Our target is a DUF3037 domain-containing protein from Glaesserella parasuis. The site we're looking at is a largely hydrophobic stretch of helix surface, bordered by loops rich in charged residues.

Here is the target: MNEGLLYSFIRYRPYIETEEFANVGILICNPDKKELKYRLVEANNERVNHFFNKQKNFNIIRDVLNNELDYITHQSFDLKDNDEMIRFFYNYTDRKEGVIQYSSPRILVSDNSEMELDRLFSSYI

And here is our starting design, an 87-residue minibinder: DRRRRRRRVRFLLRILLFRFKLIFLSFKFQYDNNNDDDDDDERLRRIIERAKAVFEKEVERFFEFVGDDYDDDDVGEIGDYFRAVVQ

Structure prediction before any mutation:
Amino acid sequence: MNEGLLYSFIRYRPYIETEEFANVGILICNPDKKELKYRLVEANNERVNHFFNKQKNFNIIRDVLNNELDYITHQSFDLKDNDEMIRFFYNYTDRKEGVIQYSSPRILVSDNSEMELDRLFSSYI
Amino acid sequence: DRRRRRRRVRFLLRILLFRFKLIFLSFKFQYDNNNDDDDDDERLRRIIERAKAVFEKEVERFFEFVGDDYDDDDVGEIGDYFRAVVQ
């Protein structure tokens, strides 16, 4: 049974004292294919720079996050089945603290994660 | 099989270690950002306690997901990273 795609917004929240954040990317999962894809804004992103005034810190955080997400999306998963991939996605995106957080996962009815990733990124990032 | 379970654990452990690196940077930037009106000792203490809580939550997520598939080397590697961040 095709259960569709899961996706979450990647959020940059650099200040503990405020509730300010920017969506800086998308992480998307096809559990049936054990597949993850992601896209982040580029380094020196003008919106982040305009809003948060510490672009050097963002660039450092972005680079570290990019390495993590590259590892996750380019490595084989030896997870048992699509249920475990779903569990992984919810576990991975359950981040309520820190400078990188994720929105609660949302569901898309689609089998084309690359197309949906591009559409979501263009629409919301 | 045992090799797949081992590869699964190593994959998940690597992700945990990437998360530790990100937590460390978050701690460093928050300590360097002197926007808090509290004295330096109290601010440092709160930042350290939050970093410890985040590390502990990440370790909890790891073990919850991995179940019984880890070994003593995995536990040791996690302990080494935790001590490095806490110290």
């Amino acid at each position: 049974m095709n259960e569709g795609l899961l996706y979450s917004f990647i959020r940059y929240r650099p200040y503990i004292e405020t509730e300010e954040f920017a969506n800086v990317g998308i992480l998307i999962c096809n559990p049936d294919k054990k597949e993850l894809k992601y896209r982040l804004v580029e380094a020196n992103n003008e919106r982040v720079n305009h809003f948060f005034n510490k672009q050097k810190n963002f660039n450092i955080i972005r680079d570290v996050l990019n390495n993590e997400l590259d590892y996750i999306t380019h490595q084989s998963f030896d997870l048992k089945d699509n249920d475990e991939m779903i569990r992984f996605f919810y576990n991975y995106t359950d981040r309520k603290e820190g400078v990188i957080q994720y929105s609660s996962p949302r569901i898309l009815v689609s089998d084309n994660s690359e197309m949906e990733l591009d559409r979501l990124f263009s629409s919301y990032i | 099989d045992r090799r797949r379970r081992r590869r699964r654990v190593r994959f998940l452990l690597r992700i945990l270690l990437f998360r530790f690196k990100l937590i460390f940077l978050s701690f460093k930037f928050q300590y360097d950002n002197n926007n808090d009106d509290d004295d330096d000792d109290e601010r440092l203490r709160r930042i350290i306690e939050r970093a410890k809580a985040v590390f502990e939550k990440e370790v909890e997520r790891f073990f919850e997901f991995v179940g019984d598939d880890y070994d003593d080397d995995d536990v040791g590697e996690i302990g080494d990273y935790f001590r490095a961040v806490v110290q």

All the structures and binding outcomes here are computed, not measured. Each step adds mutations to the best binder so far, which I'll call the parent sequence.

We begin with R14K/Y81F. R14, on the binder's first helix, rests against target Y71, while Y81, on the third, has no lasting contact. The predicted call is enhanced binding, so both mutations stay. K14 still meets Y71 and F81 remains off the interface, so their own contacts don't explain the gain.

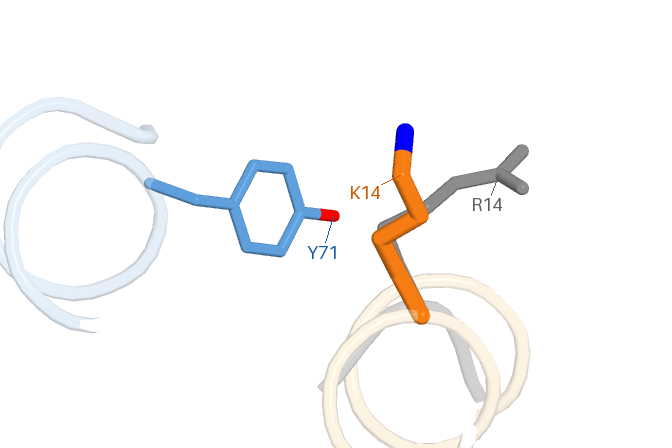
R14K beside target Y71, with the old side chain gray, the new one orange and the target blue. These views use one predicted model apiece and draw its polar contacts as dashes; some don't hold up in repeat predictions, and the text doesn't count them.

Next comes R4K/F11Q/R61Q. R4 touches target D78 and K80, F11 sits among target Y71, I72, Q75, F77 and F88, and R61 bonds with target N91, D94 and E97. In silico, affinity should hardly change, and we keep the parent sequence. K4 retains D78 and Q61 lets go. Q11 hydrogen-bonds to the target backbone at S76 and D78, perhaps making up for the lost aromatic packing.

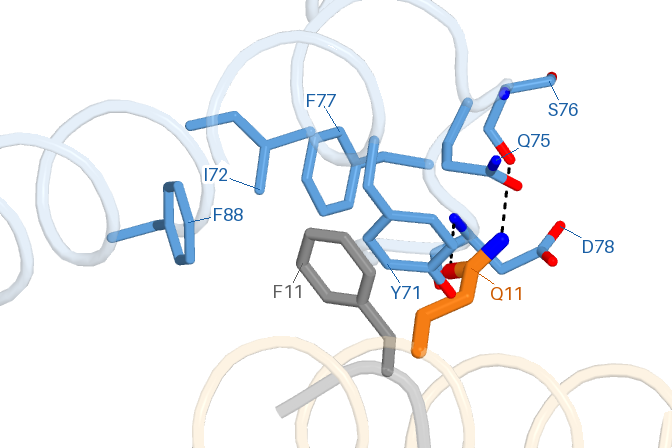
F11Q among target Y71, I72, Q75, S76, F77, D78 and F88.

Now take F11E/L22I, changing that same phenylalanine and a leucine lying against target I61 and V64. We'd expect binding to be far weaker than the parent sequence's. E11 only grazes the target, and I22 shifts to target V64, L65 and I100. A negative charge between hydrophobic residues and target D78 is plausibly costly, though the isoleucine may contribute.

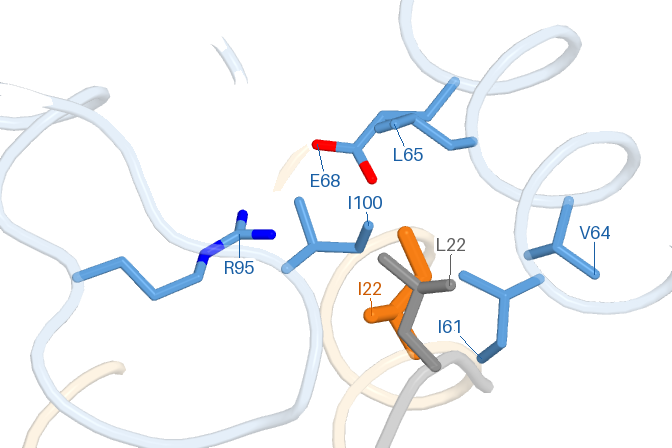
L22I with target I61, V64, L65 and I100.

In Q30E/E56R, the glutamine touches target I16 and the glutamate has no regular partner. Predicted affinity stays about level, so neither mutation is kept. E30 just brushes I16, and R56 finds nothing to hold.

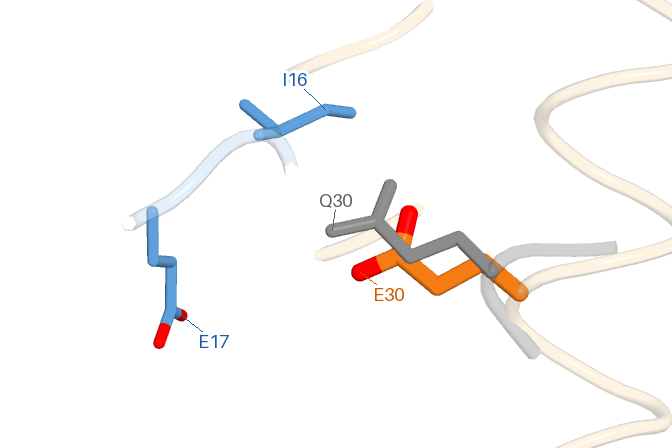
Q30E near target I16 and E17.

With R7A/K14R/K21N, we change residues that respectively form a salt bridge to target D78, touch target Y71 and touch target V64. Introduced together, these mutations are predicted to impair binding. R14 keeps Y71, but A7 cannot form the bridge and N21 leaves V64. Either loss could matter, as could undoing R14K.

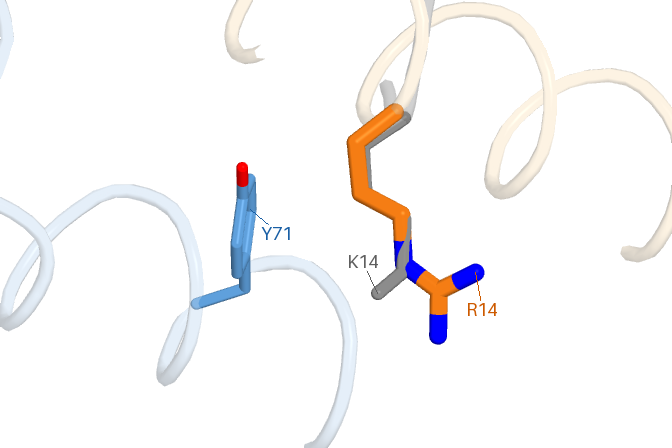
K14R beside target Y71.

On the second helix we have R50K/R61K/F65Y. R50 touches target I16, R61 reaches the target loop around D94, and F65 nestles against target L79, R87, F88 and N91. If these mutations were made, binding would be expected to suffer. K50 disengages, K61 keeps only a backbone bond to D94, and Y65 trades packing against L79 and F88 for a bond to the F88 backbone. Reduced burial is a possible cause.

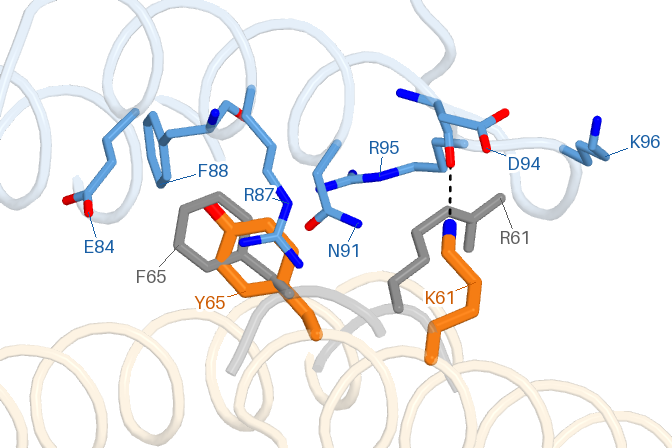
F65Y and R61K with target E84, R87, F88, N91 and D94.

Let's look at R7K/Q30K, where the old residues bridge to target D78 and touch target I16. The prediction is reduced binding. K7 touches D78 without a salt bridge, while K30 reaches target I16 and V99. Both replacements of R7 have now lost that bridge in weaker designs, which suggests it matters, though neither came alone.

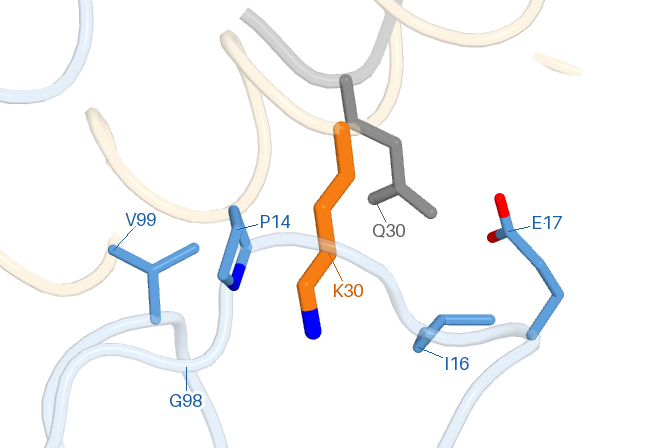
Q30K near target I16, E17, G98 and V99.

Our next step is F18L/R19Q. F18 lies across target N67, E68 and Y71. R19 forms a salt bridge with E68 and bonds to the backbone of target I100, close to target R95. In silico, the pair should raise affinity, and it joins the parent sequence. L18 retains E68 and Y71, Q19 meets target Y92 and R95, and binder L22 gains target L65 and I100. Relieving repulsion from R95 may outweigh losing the bridge.

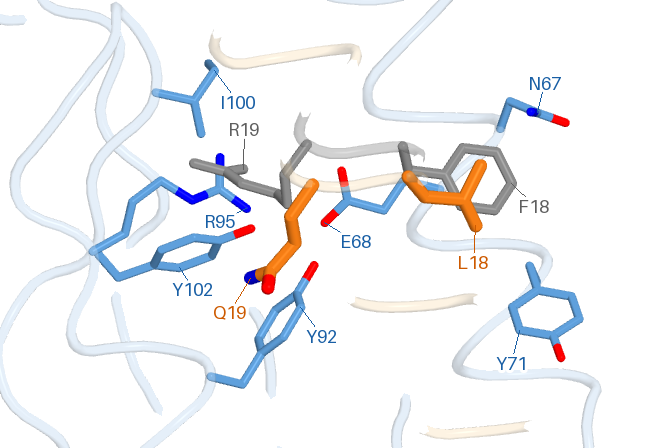
F18L and R19Q with target N67, E68, Y71, Y92, R95 and I100.

L18F/Q19R/K57R reverses those two mutations and changes a lysine that has no stable contact. We'd expect weaker binding than the parent sequence's. F18 regains target N67, R19 is back between target E68 and R95, and R57 pairs with target E97. So the design adds two salt bridges and still loses, consistent with a cost from like charges or the bulkier ring.

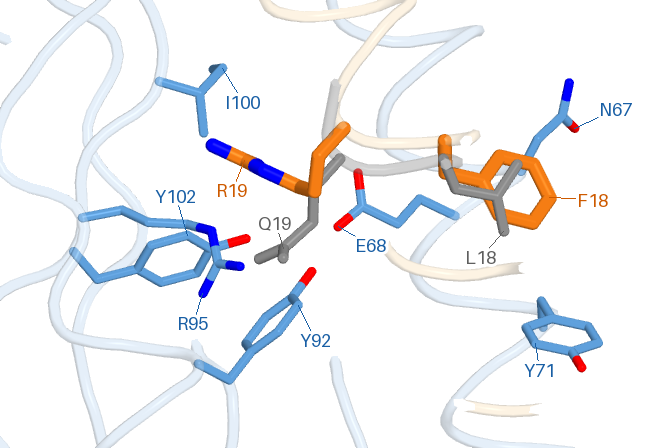
L18F and Q19R with target N67, E68, Y71, Y92 and R95.

Now consider I15T/Q30E/D32I. I15 contacts target Y71, I72, F88 and Y92, Q30 contacts target I16 and V99, and D32 has no partner. Computed affinity improves, and we carry all three forward. T15 keeps all but Y71, E30 skims I16, and I32 stays off the target. Binder F11 regains I72 and F88, so a smaller neighbour may let it settle, but we can't credit any single mutation.

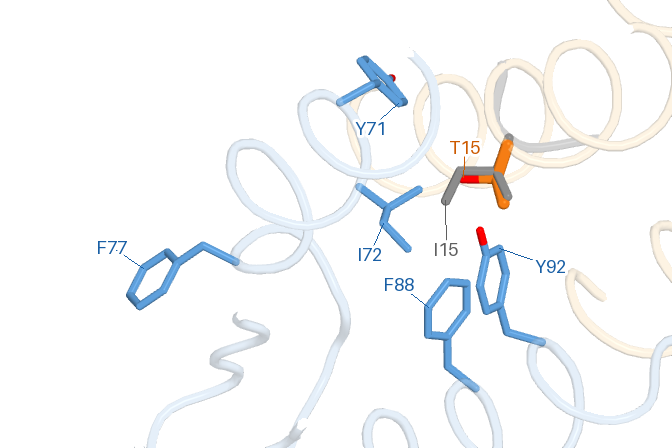
I15T among target Y71, I72, F77, F88 and Y92.

In V54S/E64D/V86F, only the valine at 54 starts with a consistent partner, target E97. Put into this binder, the set is predicted to improve binding, so it enters the parent sequence. S54 still touches E97, D64 grazes target R87, and F86 makes no contact. Binder I23 and E58 pick up target K96, which hints at a small adjustment in fit, but the cause is unclear.

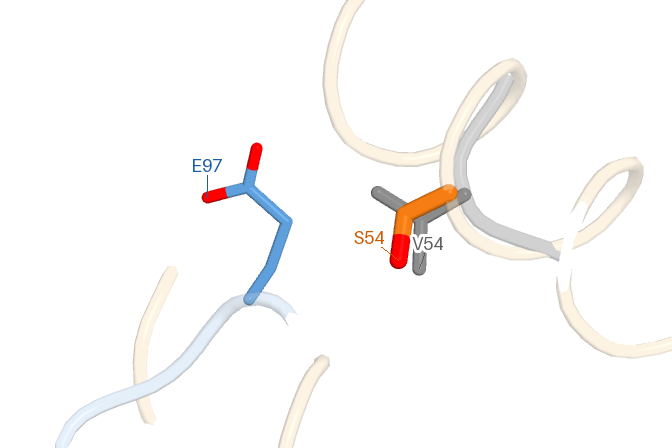
V54S beside target E97.

What about R4A/R83N? R4 hydrogen-bonds to the target backbone at D78, L79 and K80, near target K34, while R83 is off the interface. If we made this variant, we'd expect binding to be essentially untouched, so the parent sequence stands. Neither new residue holds the target. Perhaps those bonds gain little over bonds to water, or repulsion from K34 offsets them.

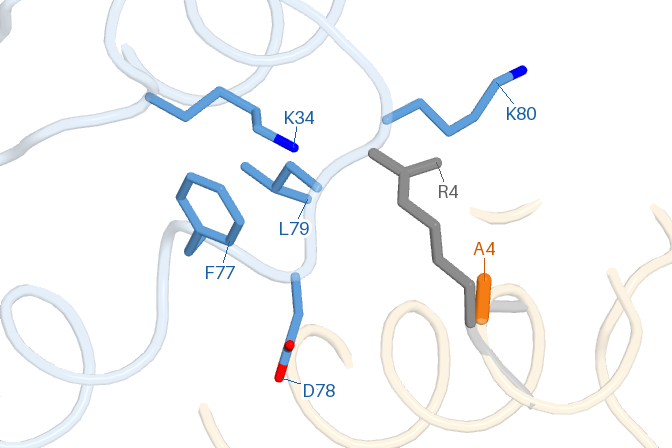
R4A with target K34, D78, L79 and K80.

We turn to R10N/D41E/G79N, where only R10 reaches the target, glancing off its Y71. The predicted call is no real effect, and nothing is kept. N10 is just as marginal and the other two stay clear, which probably explains it.

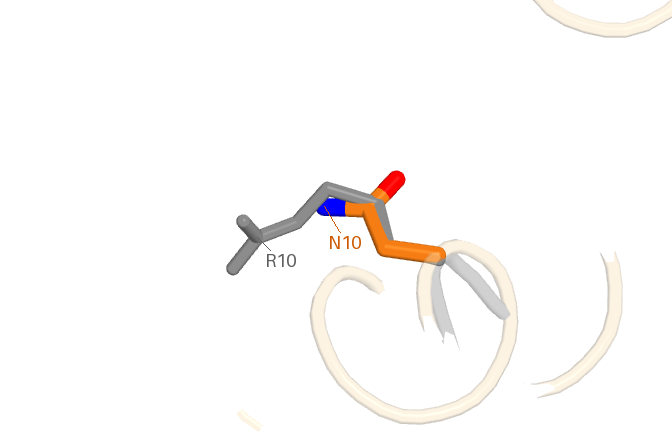
R10N, with no target residue close enough to draw.

Then comes L18E/I23L/F27Y. L18 sits against target E68 and Y71, I23 against target K96 and E97, and F27 against E97 too. In silico, this should lower affinity. E18 loses Y71, L23 loses K96, and Y27 hydrogen-bonds to E97. My main suspect is the new carboxylate pressed against acidic E68, although this step doesn't isolate it.

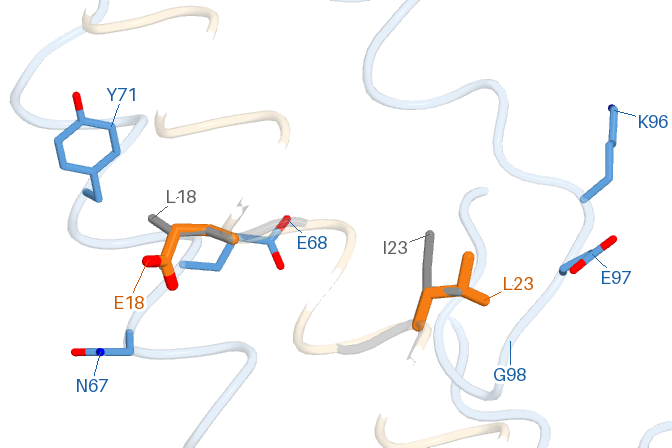
L18E and I23L with target E68, Y71, K96 and E97.

For L17I/K57R/Q87N, none of the old residues holds on to the target. We'd expect binding on par with the parent sequence, which stays. R57 again bridges to target E97, and such an exposed ion pair may barely repay the cost of shedding water.

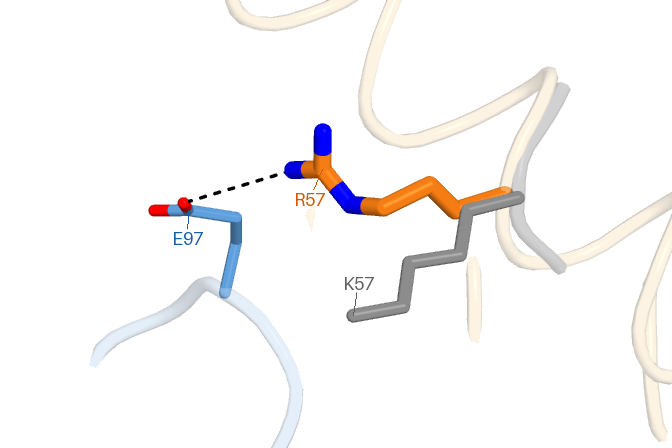
K57R beside target E97.

D41E/K52R/D80S also changes three residues without lasting target contacts. Modelled affinity is about unchanged, and we pass it over. The replacements make no contacts either, so the interface presumably doesn't notice them.

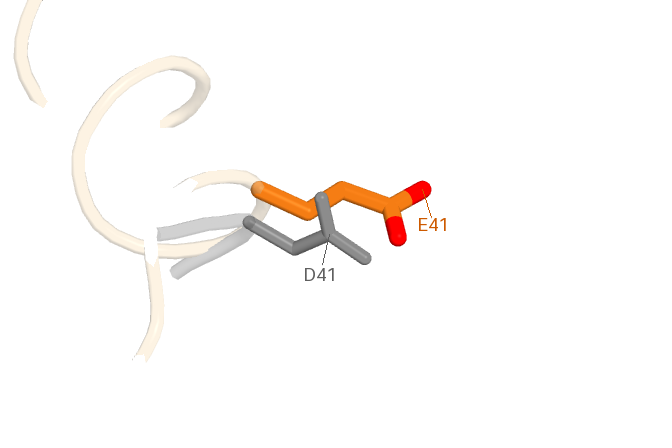
D41E, with no target residue near enough to show.

In K21G/K57R, neither lysine has a firm partner, since K21 has by now left target V64. Introduced into the binder, the pair has no appreciable predicted effect and isn't adopted. G21 makes no contact, and R57's bridge to target E97 again appears to add little.

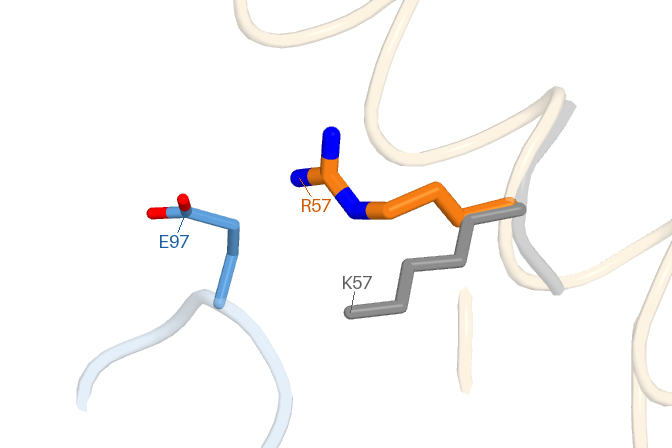
K57R and target E97.

With F29L/D39S, we change a phenylalanine resting on target N57, I60 and I61, and a loop aspartate outside the interface. Were these mutations made, binding would be expected to stay much the same, so the parent sequence remains. S39 stays clear, L29 keeps N57 and I61, and binder L25 takes over I60, possibly compensating.

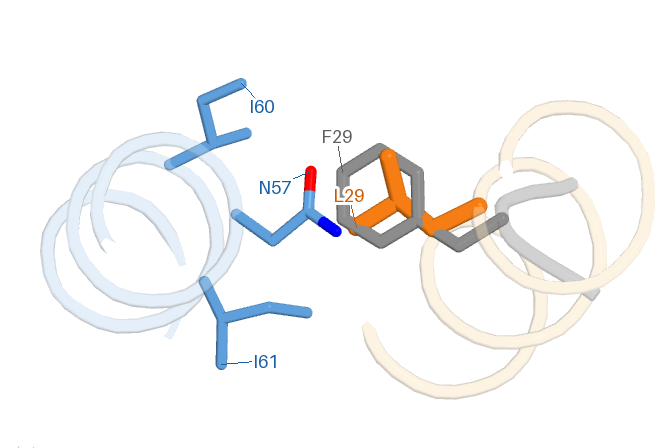
F29L with target N57, I60 and I61.

The best design therefore carries R14K/I15T/F18L/R19Q/Q30E/D32I/V54S/E64D/Y81F/V86F. It is predicted to bind far better than the start, with a confidently modelled interface.

Here is its sequence: DRRRRRRRVRFLLKTLLLQFKLIFLSFKFEYINNNDDDDDDERLRRIIERAKASFEKEVERFFDFVGDDYDDDDVGEIGDFFRAVFQ

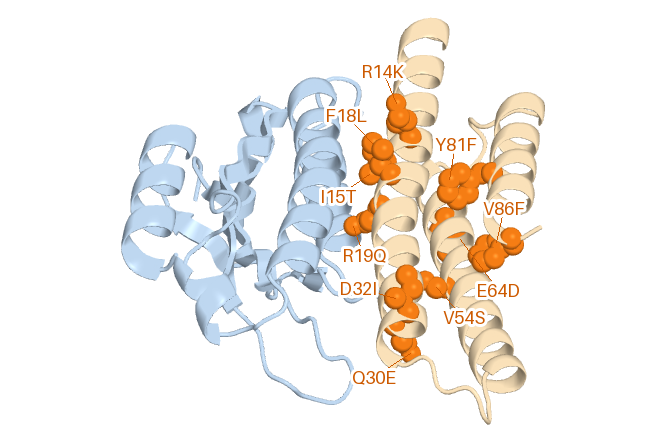
The final complex, with the target pale blue, the binder pale orange and side chains that differ from the start as orange spheres.

So what does this target want? The predictions favor a long helix with a mostly hydrophobic face. Binder F11, L12 and T15 cover the target patch of Y71, I72, F88 and Y92, with binder F65 joining at F88. Binder L22, L25 and F29 cover the patch around target I61 and V64. Glutamine at binder position 11 and leucine at 29 appear tolerable.

Between the patches, the predictions favor leucine at binder position 18 together with neutral glutamine at 19. At the rim, they favor keeping binder R7 paired with target D78, while binder R4's hydrogen bonds and an extra bridge from position 57 seem dispensable. They argue against acidic side chains at binder positions 11 and 18, a positive charge at 19 beside target R95, and giving up packing at 65. Because these mutations all came in groups, each of those preferences remains an inference.